A minibinder against a DUF3630 family protein

The binder covered a stretch of strands and adjoining loops on a DUF3630 family protein from Alphaproteobacteria, a surface that mixed aliphatic and aromatic side chains with small polar and acidic ones.

Target sequence: MAVTLLPLSNGHYSLEFEPMDLPSVESAIRDHYGVPDKRQYPTSAEYRFGGCSFTFQNEWDDPCLISGSAEGDEILRNLHKALDTAN

The starting design was a helical minibinder of 94 residues that met this surface with its third and fourth helices.

Starting sequence: SSPVFQQIVEKLTELIEKIAKAENISKVRQELLNVVREYLKVNRDKWRETYQELLRIATERSEKIAKKYGVSFKIVQRQAKRVISEIFLIVDLE

Structure prediction before any mutation:
Amino acid sequence: MAVTLLPLSNGHYSLEFEPMDLPSVESAIRDHYGVPDKRQYPTSAEYRFGGCSFTFQNEWDDPCLISGSAEGDEILRNLHKALDTAN
Amino acid sequence: SSPVFQQIVEKLTELIEKIAKAENISKVRQELLNVVREYLKVNRDKWRETYQELLRIATERSEKIAKKYGVSFKIVQRQAKRVISEIFLIVDLE
């Protein structure tokens, strides 16, 4: 599973993954933080879990979860660690 | 194509340059929003087409500019795509 934690220029992280790994990412969210609230927008979706809001984008089969806060960044780090060690 | 659309492409390119150079993007982001808003005011039926075209242009420009400055293509591209998505959501909601 090739899940990458990508640091963005604004100081926050994006969790990057392949489309086929989306179910594993969603399972990790569910296991660690509960079922996320999802709200669909024309260009993205909002995922809410762990007390934080994240932006899910999947334009042209290039999915990611983007954090907008320090708390969200820590959650993405935890998810990345969990997914990386779940071999 | 439209002179206003060419202004959008110029501002998008400037945004991508600043992202690659890790410079503050607040002003150029606002300028891009203003030009996109102006364009879509008279081209409302082209909202989706324009969004998709800017994503294509951003990918092409991010690759070239990331190479020029020796930075990650993926970081530059993801940031540019995020800003475009945010701008188009703002315009959609007004």

All structures, and the effect of every edit, were computed rather than measured. Each round edited the best design so far, called the template, and was compared with it.

Round 1 made R56M, which was predicted to bind about as well as the template. Arginine at this position in helix 3 had rested against the target's W60, and methionine did the same. Both offer an aromatic ring a flexible stretch of nonpolar atoms, so the charge appeared dispensable. The edit was not kept.

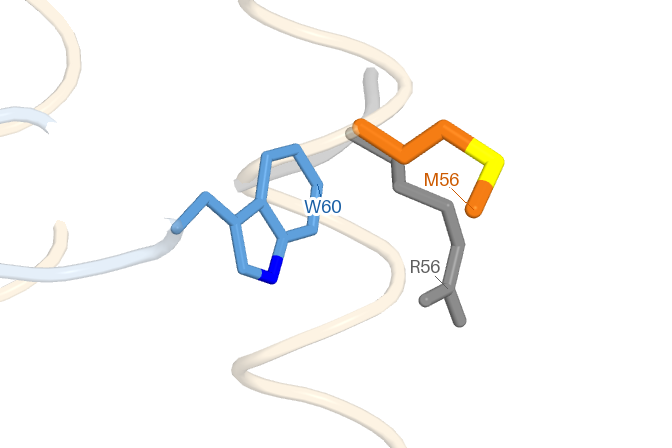
R56M beside target W60, with the old side chain in gray, the new one in orange and the target's residues in blue. Here and below, any dashes link polar atoms that lie close in one sampled model; the text counts only contacts that most of the models share.

Round 2 tried Y51Q, and the predicted consequence for complex formation was a loss. The helix 3 tyrosine had lain against the target's T43 and E59 and hydrogen bonded to E59. With glutamine, the binder could not be placed reliably. Glutamine can also donate a hydrogen bond, which suggested that the reach and broad face of the ring mattered. Tyrosine stayed.

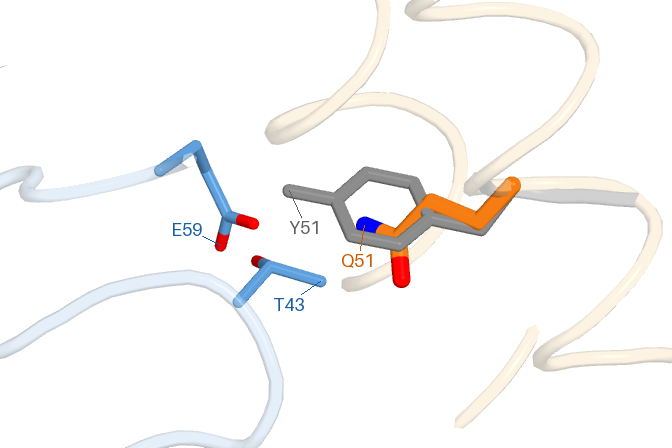
Y51Q laid onto the template's pose, with target T43 and E59.

In round 3, introducing R78H+Q79I lowered the predicted affinity. In helix 4, R78 had lain across the target's L6, L8 and C64, formed salt bridges with its E16 and D62, and hydrogen bonded to the D62 backbone. The binder's Q79 had touched target L8 and S9. The variant had no dependable binding geometry and was dropped. Histidine, shorter and mostly neutral, seemed a poor substitute for that arginine, but the effects of the two edits could not be separated.

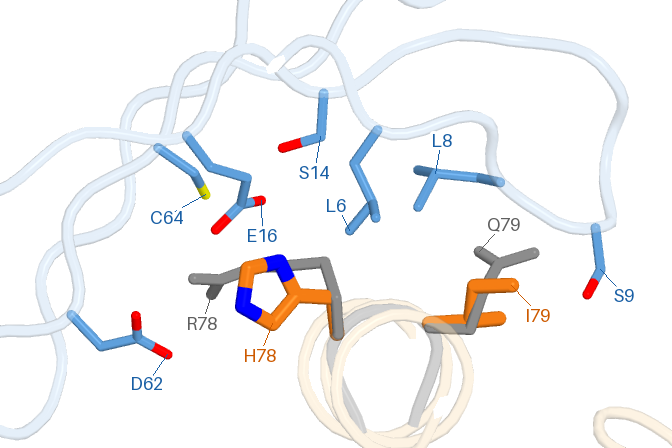
R78H+Q79I laid onto the template's pose, with target L6, L8, S9, S14, E16, D62 and C64.

Round 4 made L55K+I75R, expected to come out behind the template if tested. L55 in helix 3 had leaned on the target's E59 and W60, and I75 in helix 4 on the target's L6. The variant's placement was uncertain, and it was set aside. Putting charges into these packing sites probably cost hydrophobic contact, although either edit could have been responsible.

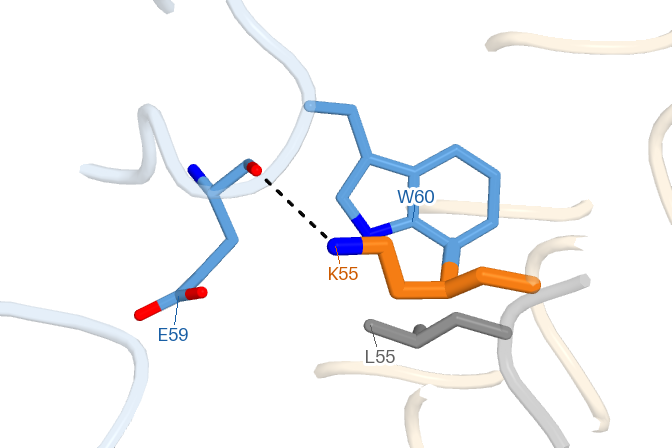
L55K with target E59 and W60.

The reading on R56I, in round 5, was probably no real difference in predicted affinity. Isoleucine took over arginine's contact with the target's W60, and the binder's R78 picked up packing against target E16. Position 56 apparently accepted a branched side chain as readily as a long one. The template was unchanged.

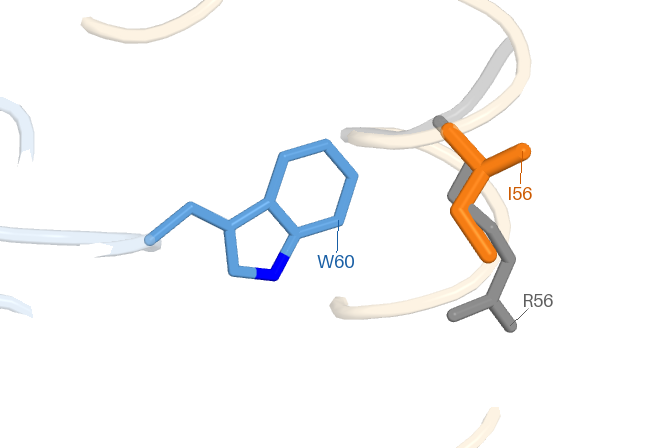
R56I with target W60.

Round 6 combined L55F+L89I and gave a weaker predicted binder. The leucine at 55 had met the target's E59 and W60, while that at 89, in helix 4, had met the target's Y41 and P42. No trustworthy complex emerged to show new contacts. Both edits preserved hydrophobic character, so shape at one or both sites was a possible cause. Neither was kept.

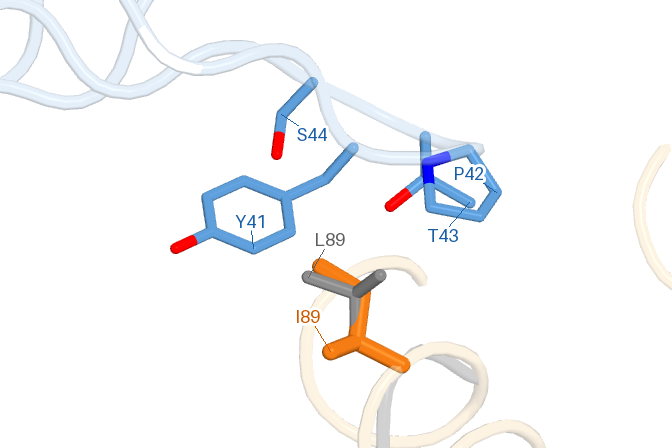
L89I laid onto the template's pose, with target Y41, P42, T43 and S44.

For K74N, in round 7, the computed effect on complex formation was a loss. This helix 4 lysine had run alongside the target's L6 and formed salt bridges with its E16 and D62. Asparagine left the binder without a well-defined position, plausibly because it had neither the charge nor the length to engage the acidic patch. Lysine stayed.

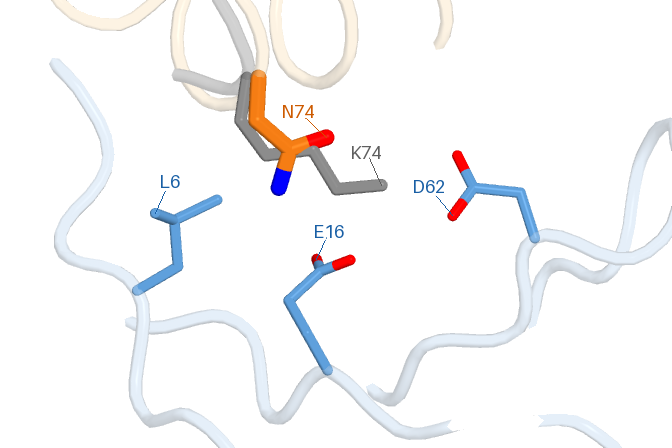
K74N laid onto the template's pose, with target L6, E16 and D62.

Introducing R82H in round 8 raised the predicted affinity. The helix 4 arginine had only grazed the target's N10, Q57 and I66, whereas histidine hydrogen bonded to Q57 and settled against I66. A compact polar ring seemed to fit this largely uncharged patch better than a long cation. The variant became the template.

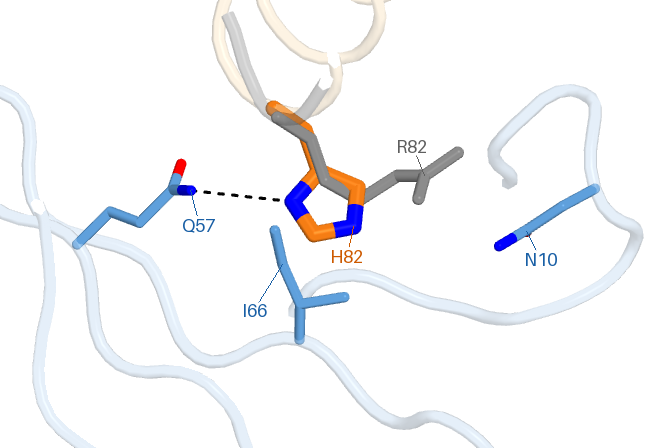
R82H with target N10, Q57 and I66.

Round 9 made L55W, expected to come out level with the template. Tryptophan kept leucine's contacts with the target's E59 and W60 and also reached its D62. The binder's Y51 and Q52 gained packing against target W60, but both lost hydrogen bonds to target E59, and Q52 lost its bond to W60 as well. Added packing may have offset the lost polar contacts. The edit was not carried forward.

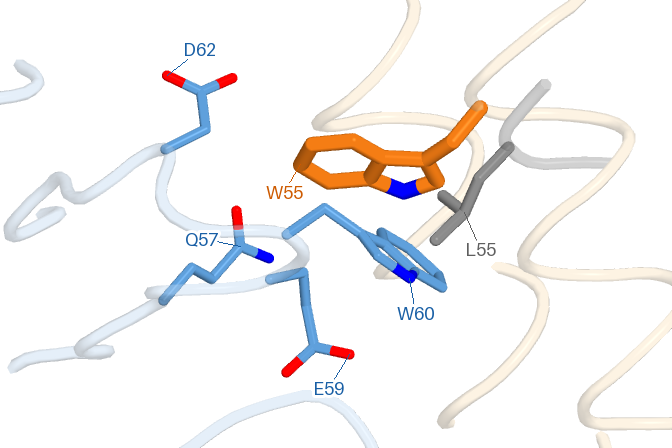
L55W with target Q57, E59, W60 and D62.

In round 10, K74L read as a probable loss in predicted affinity. Lysine's contacts with the target's L6, E16 and D62 gave way to a complex too uncertain to interpret. Leucine could in principle supply nonpolar contact but no salt bridge, so together with the asparagine result this pointed to the positive charge as the useful feature. The template kept its lysine.

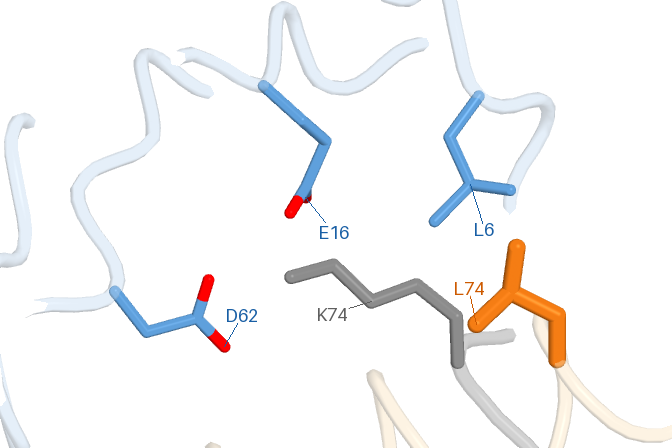
K74L with target L6, E16 and D62.

Round 11 made A22K, modelled as about as effective a binder as the template. The position lay in a binder loop, and neither alanine nor lysine held a consistent contact with the target. The added charge presumably had nothing to pair with across the interface. Alanine was retained.

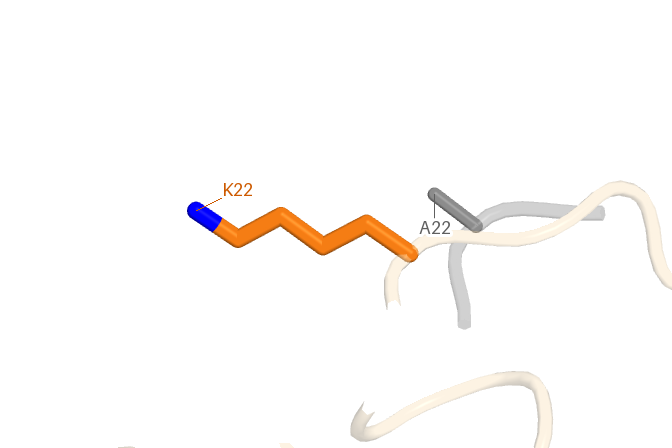
A22K, with no target residue near enough to be drawn.

Round 12 tried L89N, and the predicted consequence was a large gain in binding. Leucine had simply rested on the target's Y41. Asparagine kept that contact and added hydrogen bonds to the backbone and side chain of target T43 and to S44. Elsewhere, binder I19 and Q79 gained hydrogen bonds with target S9 and binder I75 reached target P7, while binder Y51 lost its bond to target E59. The small amide probably satisfied polar groups that a hydrocarbon could not. This became the template.

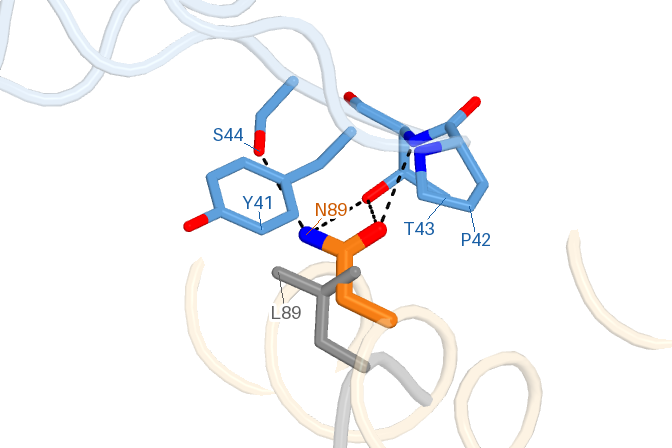
L89N with target Y41, P42, T43 and S44.

Introducing R56V in round 13 left the predicted affinity about where it was. Valine sat against the target's W60 as arginine had. In line with methionine and isoleucine, a modest nonpolar surface seemed sufficient there, with no clear advantage of its own. The template stood.

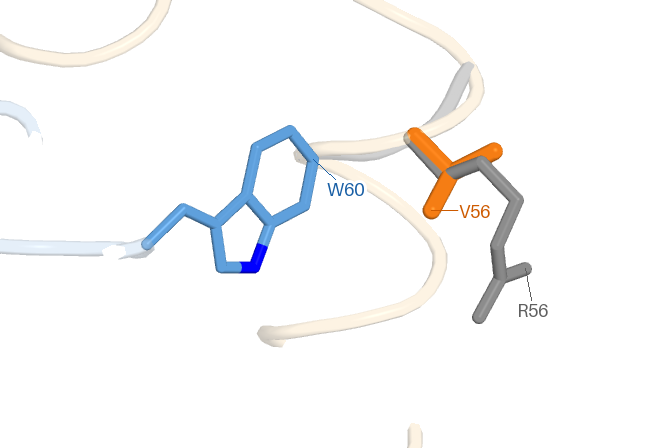
R56V with target W60.

Round 14 made W47L, expected to run even with the template. The helix 3 tryptophan had covered the target's P42 and T43, and leucine made no lasting contact. The binder's N89 and L93, however, both gained contact with target P42, which may have compensated for the missing ring. Tryptophan was retained.

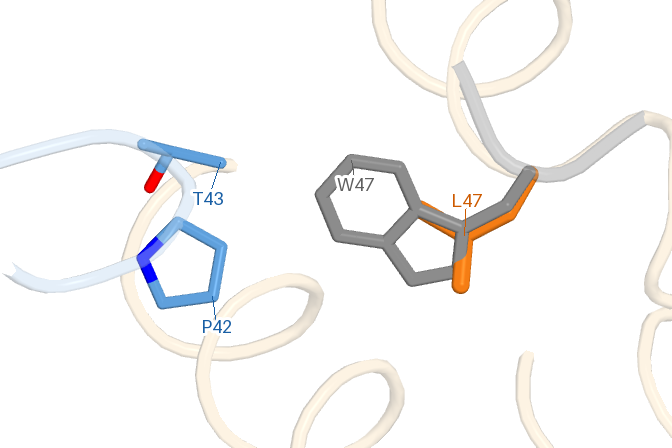
W47L with target P42 and T43.

The reading on K81F, in round 15, was a probable gain in predicted affinity. The helix 4 lysine had formed a salt bridge with the target's D62, whereas phenylalanine lay against its E59 and W60. Binder Y51 regained its hydrogen bond to target E59, though binder K74 lost its bridge to target E16 and binder H82 its bond to target Q57. Aromatic packing on this loop apparently outweighed those losses, perhaps because target D62 still had other partners. The edit entered the template.

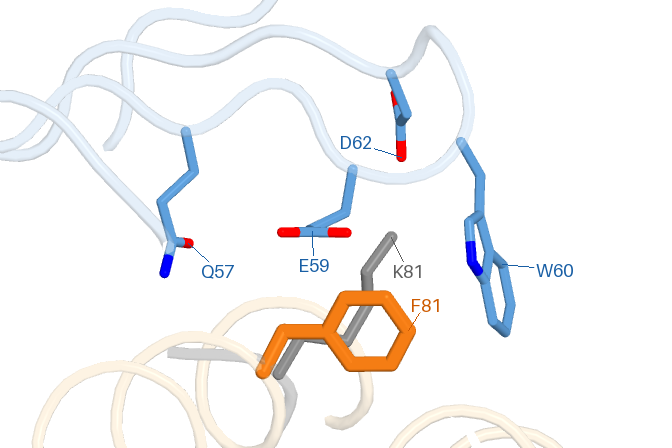
K81F with target Q57, E59, W60 and D62.

Round 16 made A22L, predicted to bind about as well as the template. Alanine in this loop had by then come just within reach of the target's S9, and leucine made fuller contact. Covering a small polar residue probably offered little hydrophobic benefit. As with lysine at this position, the edit was not kept.

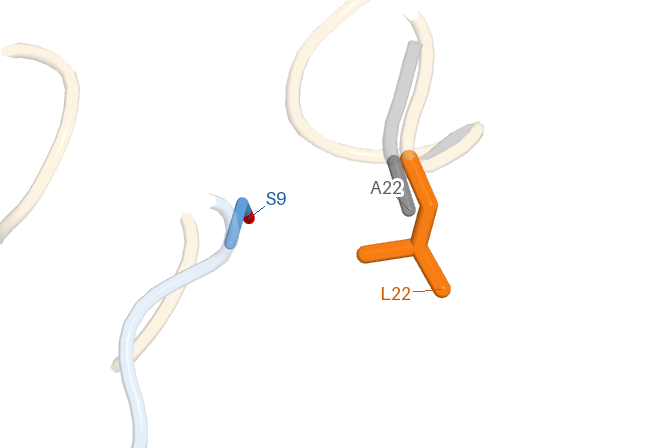
A22L with target S9.

For Q52Y+K74T, in round 17, the computed effect on complex formation was a loss. In helix 3, glutamine's hydrogen bond to the target's W60 gave way to a tyrosine that bonded to target E59 and lay against E59 and W60. Threonine at 74 still touched the target's L6 but lacked the salt bridge to its D62. The earlier lysine replacements made K74T the likelier cause, although Q52Y was never tried alone. Both were discarded.

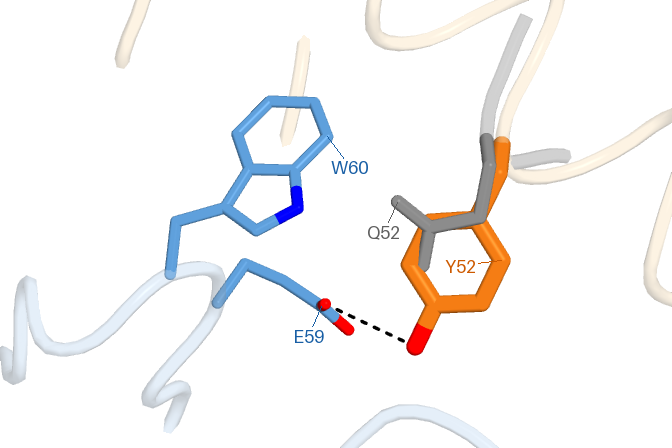
Q52Y with target E59 and W60.

Introducing R56V+D92L in round 18 raised the predicted affinity. Valine made contact with the target's W60, which arginine only brushed in this template. In helix 4, leucine replaced aspartate against the target's P42, and the binder's L93 also gained contact with that proline. A nonpolar side chain plausibly suited the proline ring better than a carboxylate. R56V alone had made little difference, but on an earlier template, so the gain could not be assigned firmly to D92L. Both edits were kept.

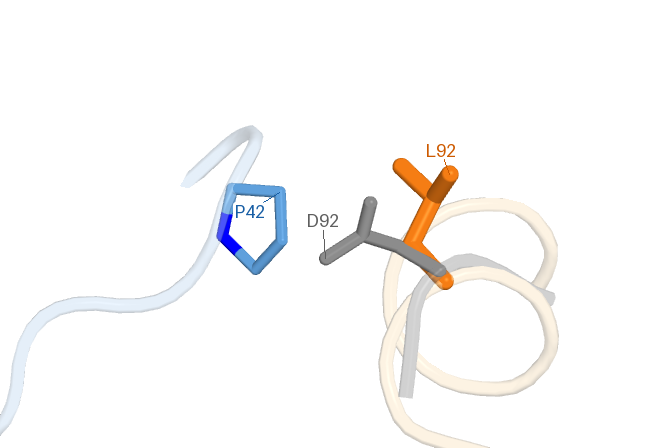
D92L with target P42.

The round 18 variant was the best design overall, carrying R56V+K81F+H82 in place of the original residues along with N89 and L92, that is, R56V+K81F+R82H+L89N+D92L. It was predicted to bind far better than the start, and its interface was modelled with confidence.

Final sequence: SSPVFQQIVEKLTELIEKIAKAENISKVRQELLNVVREYLKVNRDKWRETYQELLVIATERSEKIAKKYGVSFKIVQRQAFHVISEIFNIVLLE

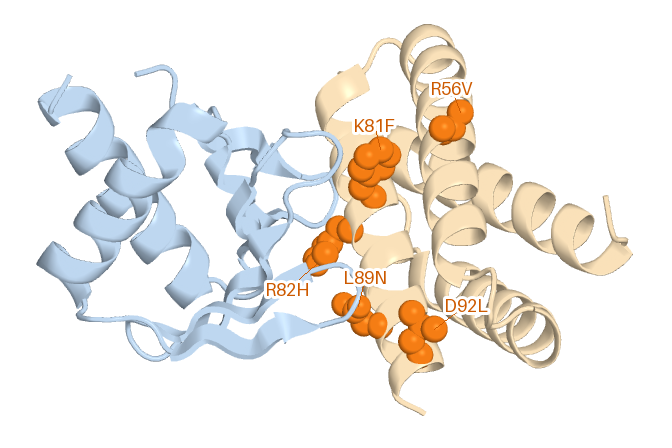
The whole final complex, with the target in pale blue, the binder in pale orange and the side chains that differ from the start as orange spheres.

Taken together, the predictions favored a helix 4 that matched each patch of the target in turn. Long cations at binder positions 74 and 78 lay over target L6 and reached the acidic patch of E16 and D62, with a hydrophobic residue at 75 beside them. Further along, the preferred side chains were an aromatic at 81 against target E59 and W60, a compact histidine at 82 against target I66, and a small amide at 89 bonding to target T43 and S44. Serine at 85 also bonded to target T43 but was never varied, and leucines at 92 and 93 covered target P42. On helix 3, the predictions favored tyrosine at 51 and accepted leucine or tryptophan at 55, while positions 47 and 56, like loop position 22, tolerated the replacements tried.

The clearest things to avoid were removing the positive charge at 74 and trading the ring at 51 for glutamine. Replacing the arginine at 78 and placing charges at 55 and 75 also looked unfavorable, though only on the evidence of paired edits. Extra contact alone did not ensure better predicted binding, which tended to follow when a side chain's chemistry suited the target groups facing it.